How can a binder cover exposed aromatic and aliphatic side chains while also satisfying the charged groups crowded around them? That is the problem posed by this site on an Abi family protein from Enterobacterales, whose helices and loops mix tyrosines, leucines and a phenylalanine with many acidic residues and a few basic ones. The binder is a nanobody. All structures and binding changes described here are computational predictions, not experimental observations.

Target sequence, possibly a single domain: MPTTLYSKPYRTPADLINDLKSKKLEFLDEAEAENTLSQISYYHFKIYLHPLLDPASPGGKHYRKDEYFEYGVELYRFDEKLRVLLFGVIARRLC

Starting nanobody: QVQLQESGGGLVQPGGSLRLSCAASGTILEISVFGWYRQAPGKERELVASIFFLGRTIYAESVEGRFTISRDNVKNTLYLQMNSLKPEDTAMYYCRDHGSDSWGQGTQVTVSS

Co-folded model of the target and the binder:
């Protein structure tokens, strides 16, 4: 029997924002957050939201008070820049 | 462990200026995000400004153009320059090191005639 993709439903950027807000994550600019989420893979991006989770919350699924989506975006962009920088160093040394 | 100490608060008239300082000590990560928050009586604490480890700054809409966050990595000191102060800016101001989730004890800013 074929496995359907229905078990992993697609969520729009707006749906993702609403889900994150239900987990108490705050947003400085929801329109820009929606734009960002339309341009990146959420499954990859969400690992940068993990440091913002409150481990004392039920199941560790809610964010700490005063945590903002934009902090996750900055972590994501920093890690991207770091990978580019490190790749350049490694490539130079292998040459 | 990061210890944060705010200073520079006080009483000022509308249209005045203040400069807040936050001295950080202990084990400080250079890649940390620092921020200023404020809490007025009867209101929830809100973000005022953040400065990220690559130098990007973010401001709450209510203070943009009037407040400037900056950081001295040599002195490990965070600053908030507050210009054109309004009565609505009256609050307890806190600095935060996001990396260690450390908060200062706060400094009071009061804007009244």
């Amino acid at each position: 029997m074929p496995t359907t993709l229905y078990s992993k439903p697609y969520r729009t950027p707006a749906d993702l924002i609403n889900d994150l807000k239900s987990k108490k994550l705050e947003f400085l600019d929801e329109a820009e957050a929606e734009n960002t989420l339309s341009q990146i893979s959420y499954y990859h991006f969400k690992i940068y939201l993990h440091p913002l989770l409150d481990p004392a919350s039920p199941g560790g699924k809610h964010y700490r008070k005063d945590e903002y989506f934009e902090y996750g975006v900055e972590l994501y962009r920093f890690d991207e820049k770091l990978r580019v920088l490190l790749f350049g160093v490694i490539a130079r040394r292998l040459c | 462990q990061v210890q944060l100490q705010e200073s520079g608060g006080g009483l000022v008239q509308p249209g005045g200026s203040l400069r807040l300082s936050c001295a950080a000590s202990g084990t400080i990560l250079e890649i940390s995000v620092f921020g200023w928050y404020r809490q007025a009586p009867g209101k929830e604490r809100e973000l005022v400004a953040s400065i990220f480890f690559l130098g990007r700054t973010i401001y709450a809409e209510s203070v943009e153009g009037r407040f400037t966050i900056s950081r001295d990595n040599v002195k490990n000191t965070l600053y908030l320059q507050m210009n054109s102060l309004k009565p609505e800016d009256t609050a307890m101001y806190y600095c935060r090191d996001h990396g260690s989730d450390s908060w200062g004890q706060g400094t009071q800013v009061t804007v009244s005639s």

Numbering is sequential along each chain and follows no antibody scheme. Every mutation is in the binder, and each round is built on and compared with the running best, initially the starting nanobody.

## Round 1: position 96

The mutation p.Arg96Lys replaces a CDR3 arginine that forms a salt bridge with target Glu67 and a hydrogen bond to the backbone of target Asp66. Predicted binding is reduced, and arginine stays. The variant cannot be placed reliably, but lysine may lack the reach and hydrogen-bonding geometry of arginine despite sharing its charge.

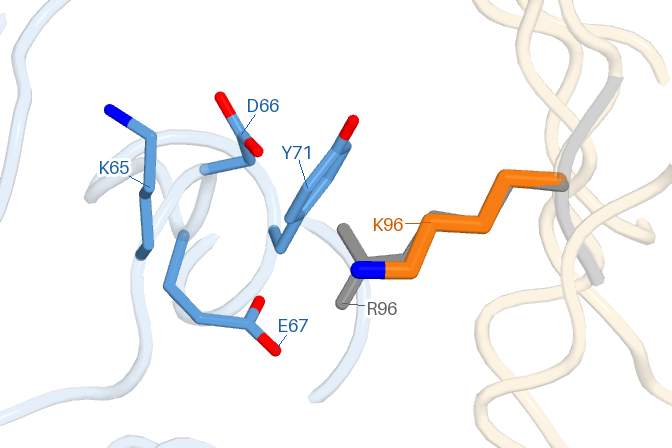
The p.Arg96Lys variant is overlaid on the earlier pose, with the old side chain gray, the new one orange, and target Lys65, Asp66, Glu67 and Tyr71 blue. Only one of the repeated predictions is pictured each time, with dashes for its possible hydrogen bonds; the text goes by what most predictions agree on, which may be fewer bonds.

## Round 2: position 33

In CDR1, p.Val33Ala trims a side chain that just grazes target Tyr71. The modelled interface deteriorates, so valine is retained. No dependable binding arrangement emerges; perhaps valine's branches fill space or support the loop in a way alanine cannot.

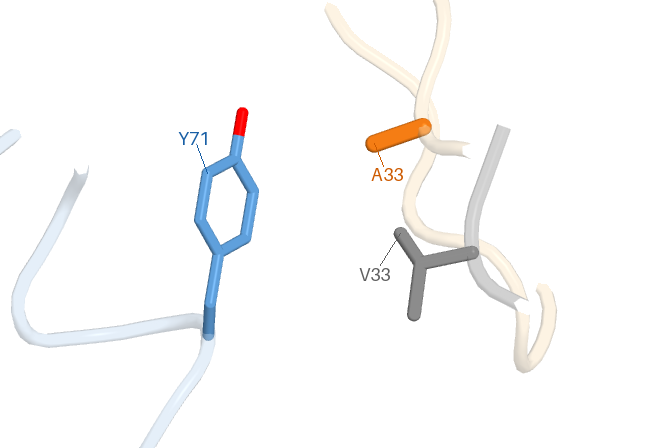
The site of p.Val33Ala is shown beside target Tyr71.

## Round 3: position 53

Binder Phe53 in CDR2 rests against target Leu75 and Phe78, and p.Phe53Ile swaps its ring for a branched hydrocarbon. The modelled interaction gets stronger, making this the running best. Isoleucine has no persistent target contact at this stage, so the contacts do not explain the gain.

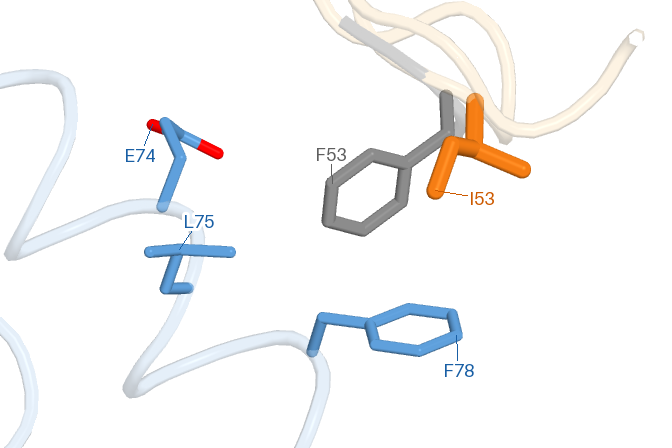
Target Glu74, Leu75 and Phe78 are drawn with p.Phe53Ile.

## Round 4: position 99

With p.Gly99Arg, a long cationic side chain replaces a CDR3 glycine that has no stable target contact. Predicted binding is reduced, and the variant is set aside. Its placement is uncertain; possibly the loop, with its present neighbours, cannot accommodate arginine.

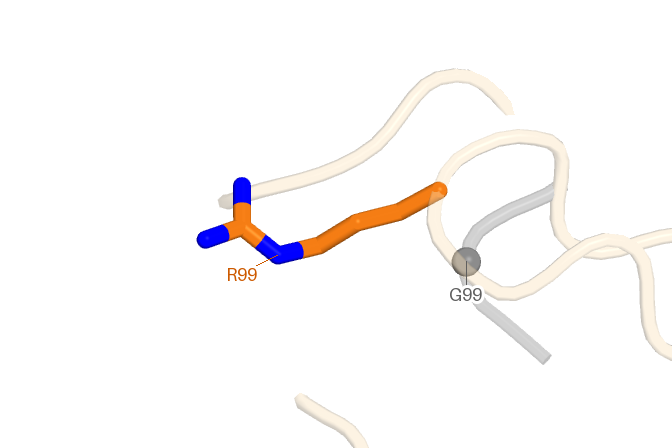
The close-up of p.Gly99Arg has no target residue near enough to draw.

## Round 5: position 31

The mutation p.Ile31Asp puts an acid in CDR1. Binder Ile31 originally lay against target Phe78 but has no lasting contact in the running best. The modelled interface improves, and aspartate is carried forward. It has no steady partner either, leaving the improvement unexplained by contacts.

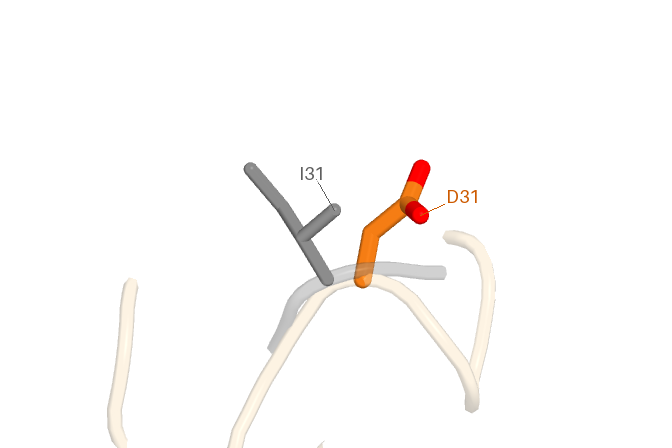
No target residue lies close enough to appear with p.Ile31Asp.

## Round 6: position 98

Binder His98 in CDR3 hydrogen-bonds to target Glu67 and leans on both that residue and Tyr71; p.His98Ile makes it nonpolar. Predicted binding is improved, and the mutation joins the running best.

Isoleucine keeps only the Tyr71 contact, and the nanobody shifts. Binder Asp31 now meets target Phe78, while framework Leu47 touches target Asp66 and makes a backbone hydrogen bond to it. Framework Tyr37 loses its interactions with target Asp66 and Tyr71. The benefit may come from this reseating as much as from placing hydrocarbon against an aromatic ring.

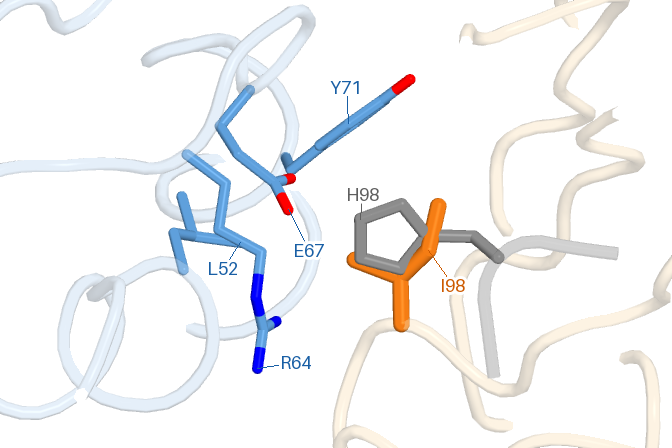
The view of p.His98Ile includes target Leu52, Arg64, Glu67 and Tyr71.

## Round 7: positions 54 and 99

The pair p.Leu54Arg/p.Gly99Arg adds positive charge to CDR2 and CDR3. Binder Leu54 makes a backbone hydrogen bond to target Glu74, while Gly99 now brushes target Pro51 and Leu75. The modelled interaction gets stronger, and both arginines are kept.

Arg54 preserves the backbone bond and adds a salt bridge to Glu74. Arg99 lies along target Leu75 and pairs with target Asp79, and binder Val33 gains contact with Glu74. Matching these acids probably helps, although this round cannot divide the credit. Arg99 was unfavorable in round 4, so the intervening shift may have made room for it.

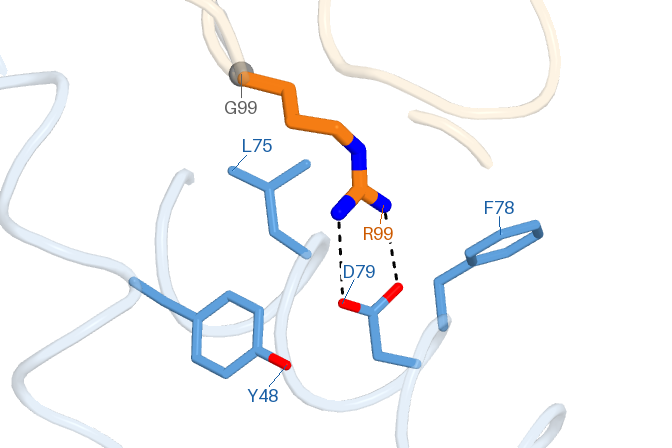
The p.Gly99Arg mutation appears with target Tyr48, Leu75, Phe78 and Asp79.

## Round 8: positions 52 and 101

In p.Phe52Leu/p.Asp101Val, the residues replaced are a CDR2 phenylalanine covering target Glu70, Tyr71 and Glu74, and a CDR3 aspartate paired with target Arg64. The modelled interface deteriorates sharply, and neither mutation is kept.

Leucine misses Glu70, and valine finds no stable partner. Binder Arg96 also loses a hydrogen bond to the backbone of target Pro51, and binder Arg99 its bridge to Asp79. Lost packing and lost charge pairing may both contribute.

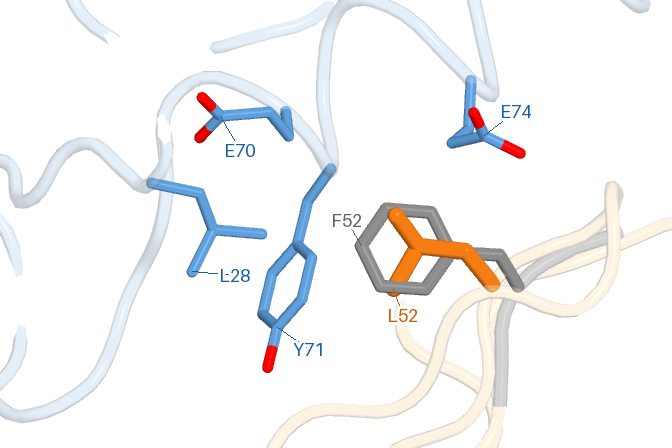
Target Leu28, Glu70, Tyr71 and Glu74 surround p.Phe52Leu.

## Round 9: position 52

The mutation p.Phe52Trp enlarges the ring lying over target Glu70, Tyr71 and Glu74. Predicted binding is essentially unchanged, and the running best keeps phenylalanine. Tryptophan holds those contacts and also reaches target Leu28, suggesting that a larger aromatic fits but adds little.

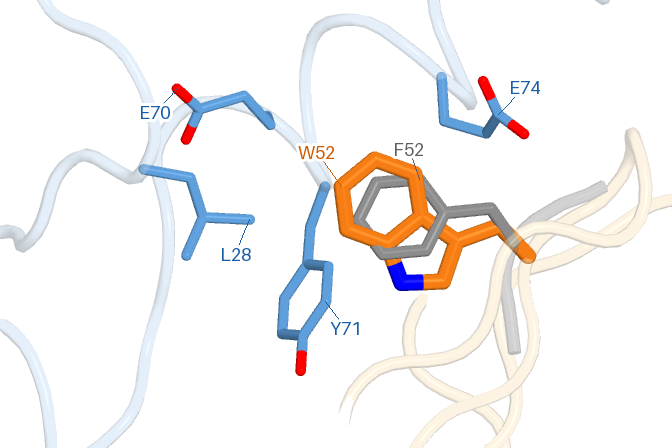
The p.Phe52Trp mutation is shown among target Leu28, Glu70, Tyr71 and Glu74.

## Round 10: positions 96 and 99

Two CDR3 arginines become short and neutral in p.Arg96Ser/p.Arg99Asn. Arg96 engages target Glu67 and the Pro51 backbone, though it sits near the like charge of target Arg64; Arg99 engages target Leu75 and Asp79. The modelled interaction gets much weaker, so both arginines stay. No reliable complex is predicted. Removing their salt bridges is a plausible cause, but the two effects cannot be separated.

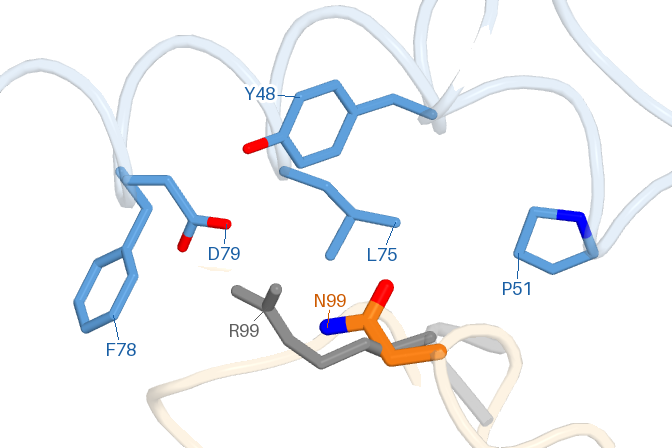
Overlaid on the earlier pose, p.Arg99Asn appears with target Tyr48, Pro51, Leu75, Phe78 and Asp79.

## Round 11: position 52

With p.Phe52Lys, a flexible cation replaces the ring against target Glu70, Tyr71 and Glu74. Predicted binding is greatly reduced, and phenylalanine remains. The variant's contacts are uncertain, but this spot seems to need a broad packing surface more than a countercharge for the nearby glutamates.

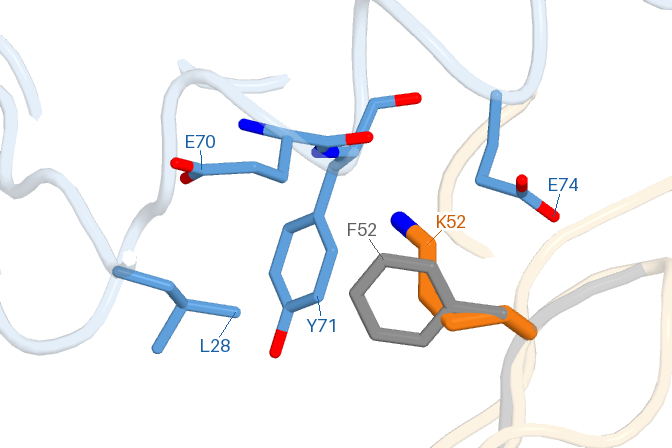
The p.Phe52Lys variant is superimposed on the earlier pose beside target Leu28, Glu70, Tyr71 and Glu74.

## Round 12: position 99

Binder Arg99 runs past target Leu75 to pair with Asp79, and p.Arg99Tyr substitutes a neutral aromatic. The modelled interface deteriorates severely, so arginine is retained. Tyrosine still touches Leu75, but the salt bridge is gone, as is binder Arg96's bond to the target Pro51 backbone. This single mutation suggests that packing at position 99 cannot stand in for charge pairing.

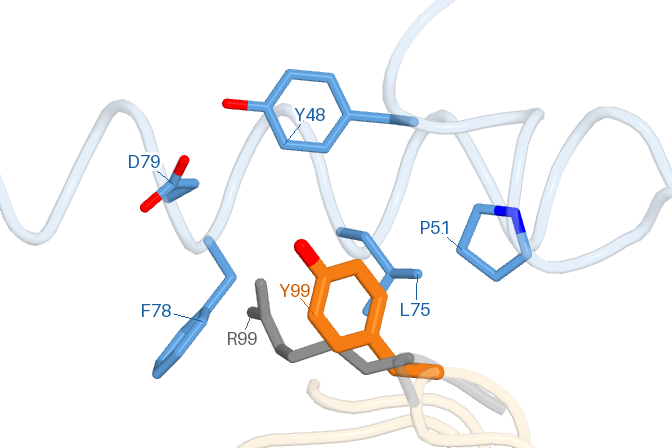
Target Tyr48, Pro51, Leu75, Phe78 and Asp79 frame p.Arg99Tyr.

## Round 13: position 33

The mutation p.Val33Tyr enlarges a CDR1 residue now nestled against target Tyr71 and Glu74. The modelled interaction gets far weaker, and the variant is dropped. There is no trustworthy pose to inspect, though the ring may be too bulky for the space valine fills.

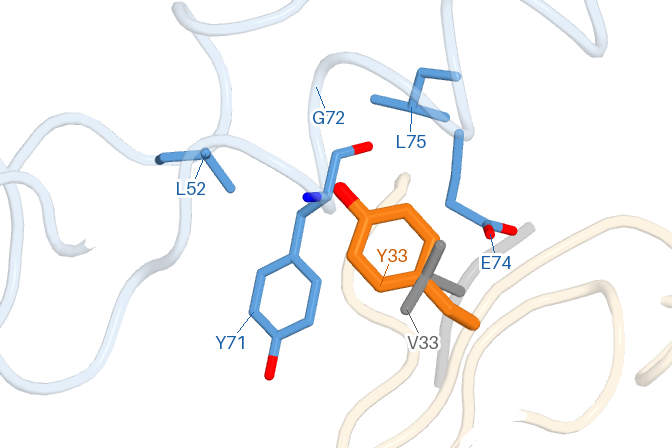
The view of p.Val33Tyr includes target Leu52, Tyr71, Gly72, Glu74 and Leu75.

## Round 14: positions 32 and 52

The pair p.Ser32Gly/p.Phe52Val removes a CDR1 side chain that skims target Leu75 and shrinks the one covering target Glu70, Tyr71 and Glu74. Predicted binding is sharply reduced, leaving the running best in place.

Glycine has no lasting contact, and valine misses Glu70. Binder Arg99 gains contact with target Phe78, but binder Ile53 loses its own, and binder Arg54 loses both its hydrogen bond and salt bridge to Glu74. The ring may help position CDR2, although added flexibility from glycine could also matter.

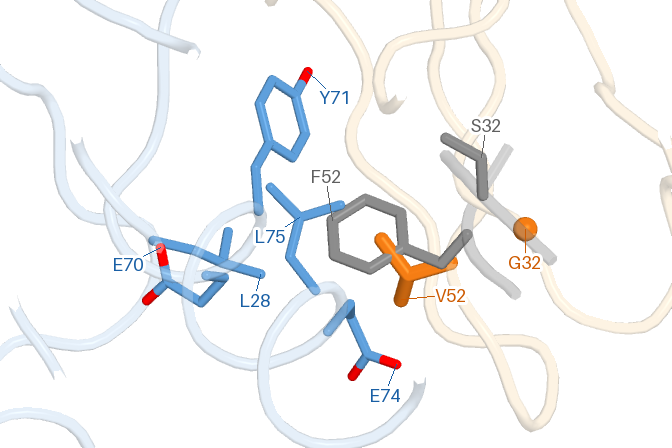
Both mutations of p.Ser32Gly/p.Phe52Val appear with target Leu28, Glu70, Tyr71, Glu74 and Leu75.

## Round 15: positions 30 and 56

In p.Glu30Phe/p.Arg56Met, two charged residues turn hydrophobic. Glu30 in CDR1 only grazes target Phe78, as Arg56 in CDR2 does target Leu28. The modelled interface deteriorates greatly, and both mutations are discarded. The variant has no well-defined placement, and such light original contacts do not explain the loss.

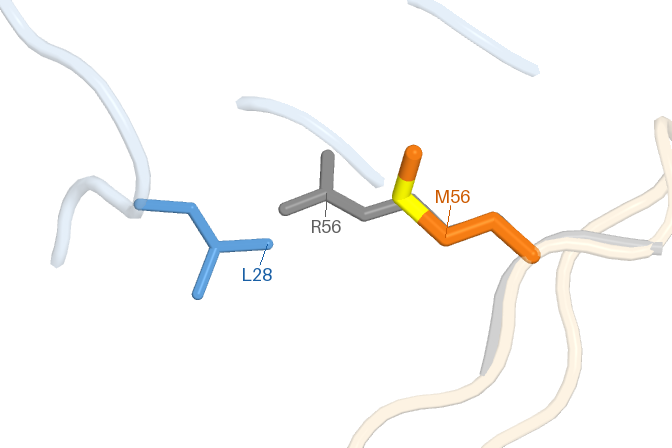
Laid over the earlier pose, p.Arg56Met is shown with target Leu28.

## Round 16: position 33

With p.Val33His, a polar ring replaces the valine against target Tyr71 and Glu74. Predicted binding is greatly reduced, so valine stays.

Histidine keeps both contacts, reaches target Leu75 and hydrogen-bonds to the Tyr71 backbone, while binder Phe52 gains target Leu28. However, binder Arg54 loses its salt bridge to Glu74. Extra contacts apparently do not compensate for a bulkier residue disturbing its surroundings.

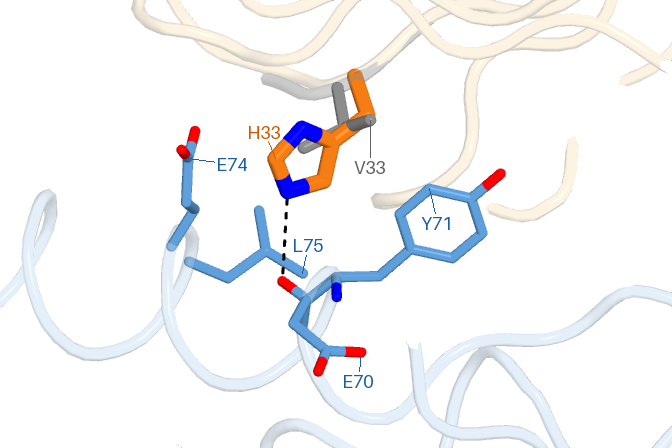
Target Glu70, Tyr71, Glu74 and Leu75 are drawn around p.Val33His.

## Round 17: position 56

The mutation p.Arg56Lys conserves the charge of a CDR2 residue in glancing contact with target Leu28. Predicted binding is about the same, and the running best keeps arginine. Lysine touches Leu28 just as lightly, consistent with a peripheral position that accepts either cation.

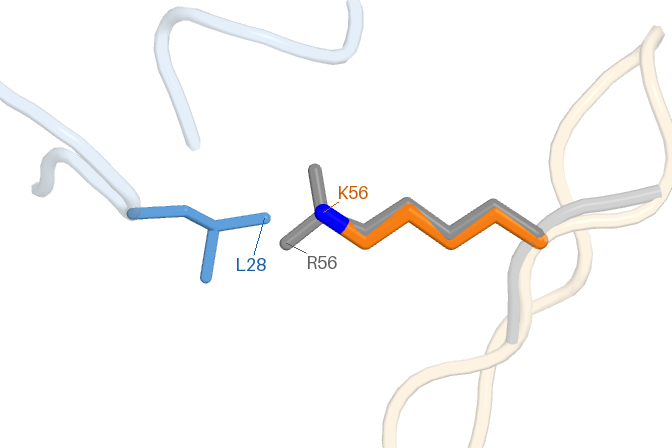
The p.Arg56Lys mutation is shown beside target Leu28.

## Round 18: positions 58 and 96

The pair p.Ile58Val/p.Arg96Glu shortens a CDR2 residue resting on target Leu28 and Tyr68, and reverses the charge of the arginine that engages target Glu67 and the Pro51 backbone near Arg64. The modelled interaction gets much weaker, and neither mutation is adopted. The new contacts cannot be assigned reliably. Repulsion from Glu67 is a plausible cause, but reduced packing at position 58 may contribute.

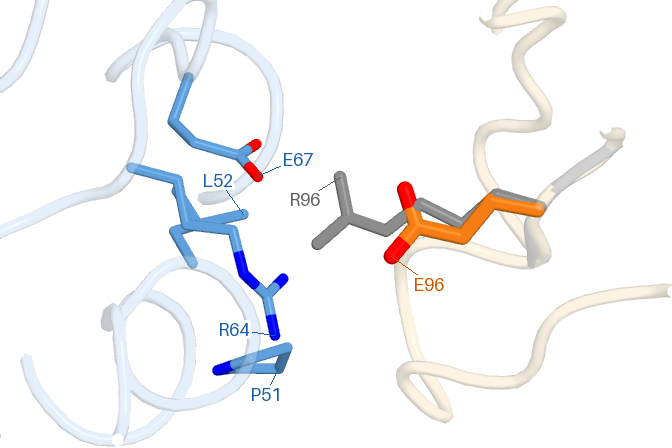
The p.Arg96Glu mutation is overlaid on the earlier pose with target Pro51, Leu52, Arg64 and Glu67.

## What the target wants

The overall best design comes from round 7 and carries p.Ile31Asp/p.Phe53Ile/p.Leu54Arg/p.His98Ile/p.Gly99Arg. Its predicted binding is greatly improved over the start, and its interface is modelled with confidence.

Final nanobody: QVQLQESGGGLVQPGGSLRLSCAASGTILEDSVFGWYRQAPGKERELVASIFIRGRTIYAESVEGRFTISRDNVKNTLYLQMNSLKPEDTAMYYCRDIRSDSWGQGTQVTVSS

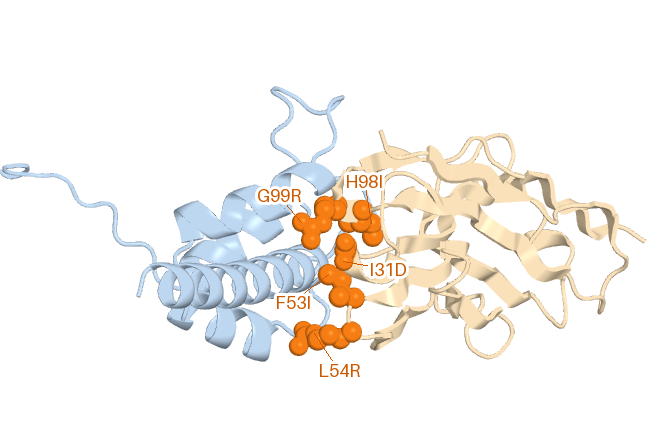
The whole final complex shows the target in pale blue and the binder in pale orange, with side chains that differ from the start as orange spheres.

The predictions favor a closely fitted, largely nonpolar centre around target Tyr71. On the binder, that means an aromatic ring at 52, a compact valine at 33 and isoleucine at 98, with Ser50 supplying a hydrogen bond. Binder Ile53 extends the packing across target Glu74, Leu75 and Phe78, and binder Ile58 covers target Leu28 and Tyr68. Binder Asp31 and Leu47 meet target Phe78 and Asp66, respectively.

Around this centre, the predictions favor matched charges: binder Arg54, Arg96 and Arg99 pair with target Glu74, Glu67 and Asp79, respectively, and binder Asp101 with target Arg64. Single mutations support arginine at 96 and, in the shifted pose, at 99, whereas positions 54 and 101 change only alongside others.

The predictions argue against shrinking or enlarging binder Val33, removing the ring at 52, replacing Arg96 or Arg99, or making positions 30 and 56 hydrophobic together. Above all, they disfavor gaining local contacts at the expense of the surrounding salt bridges.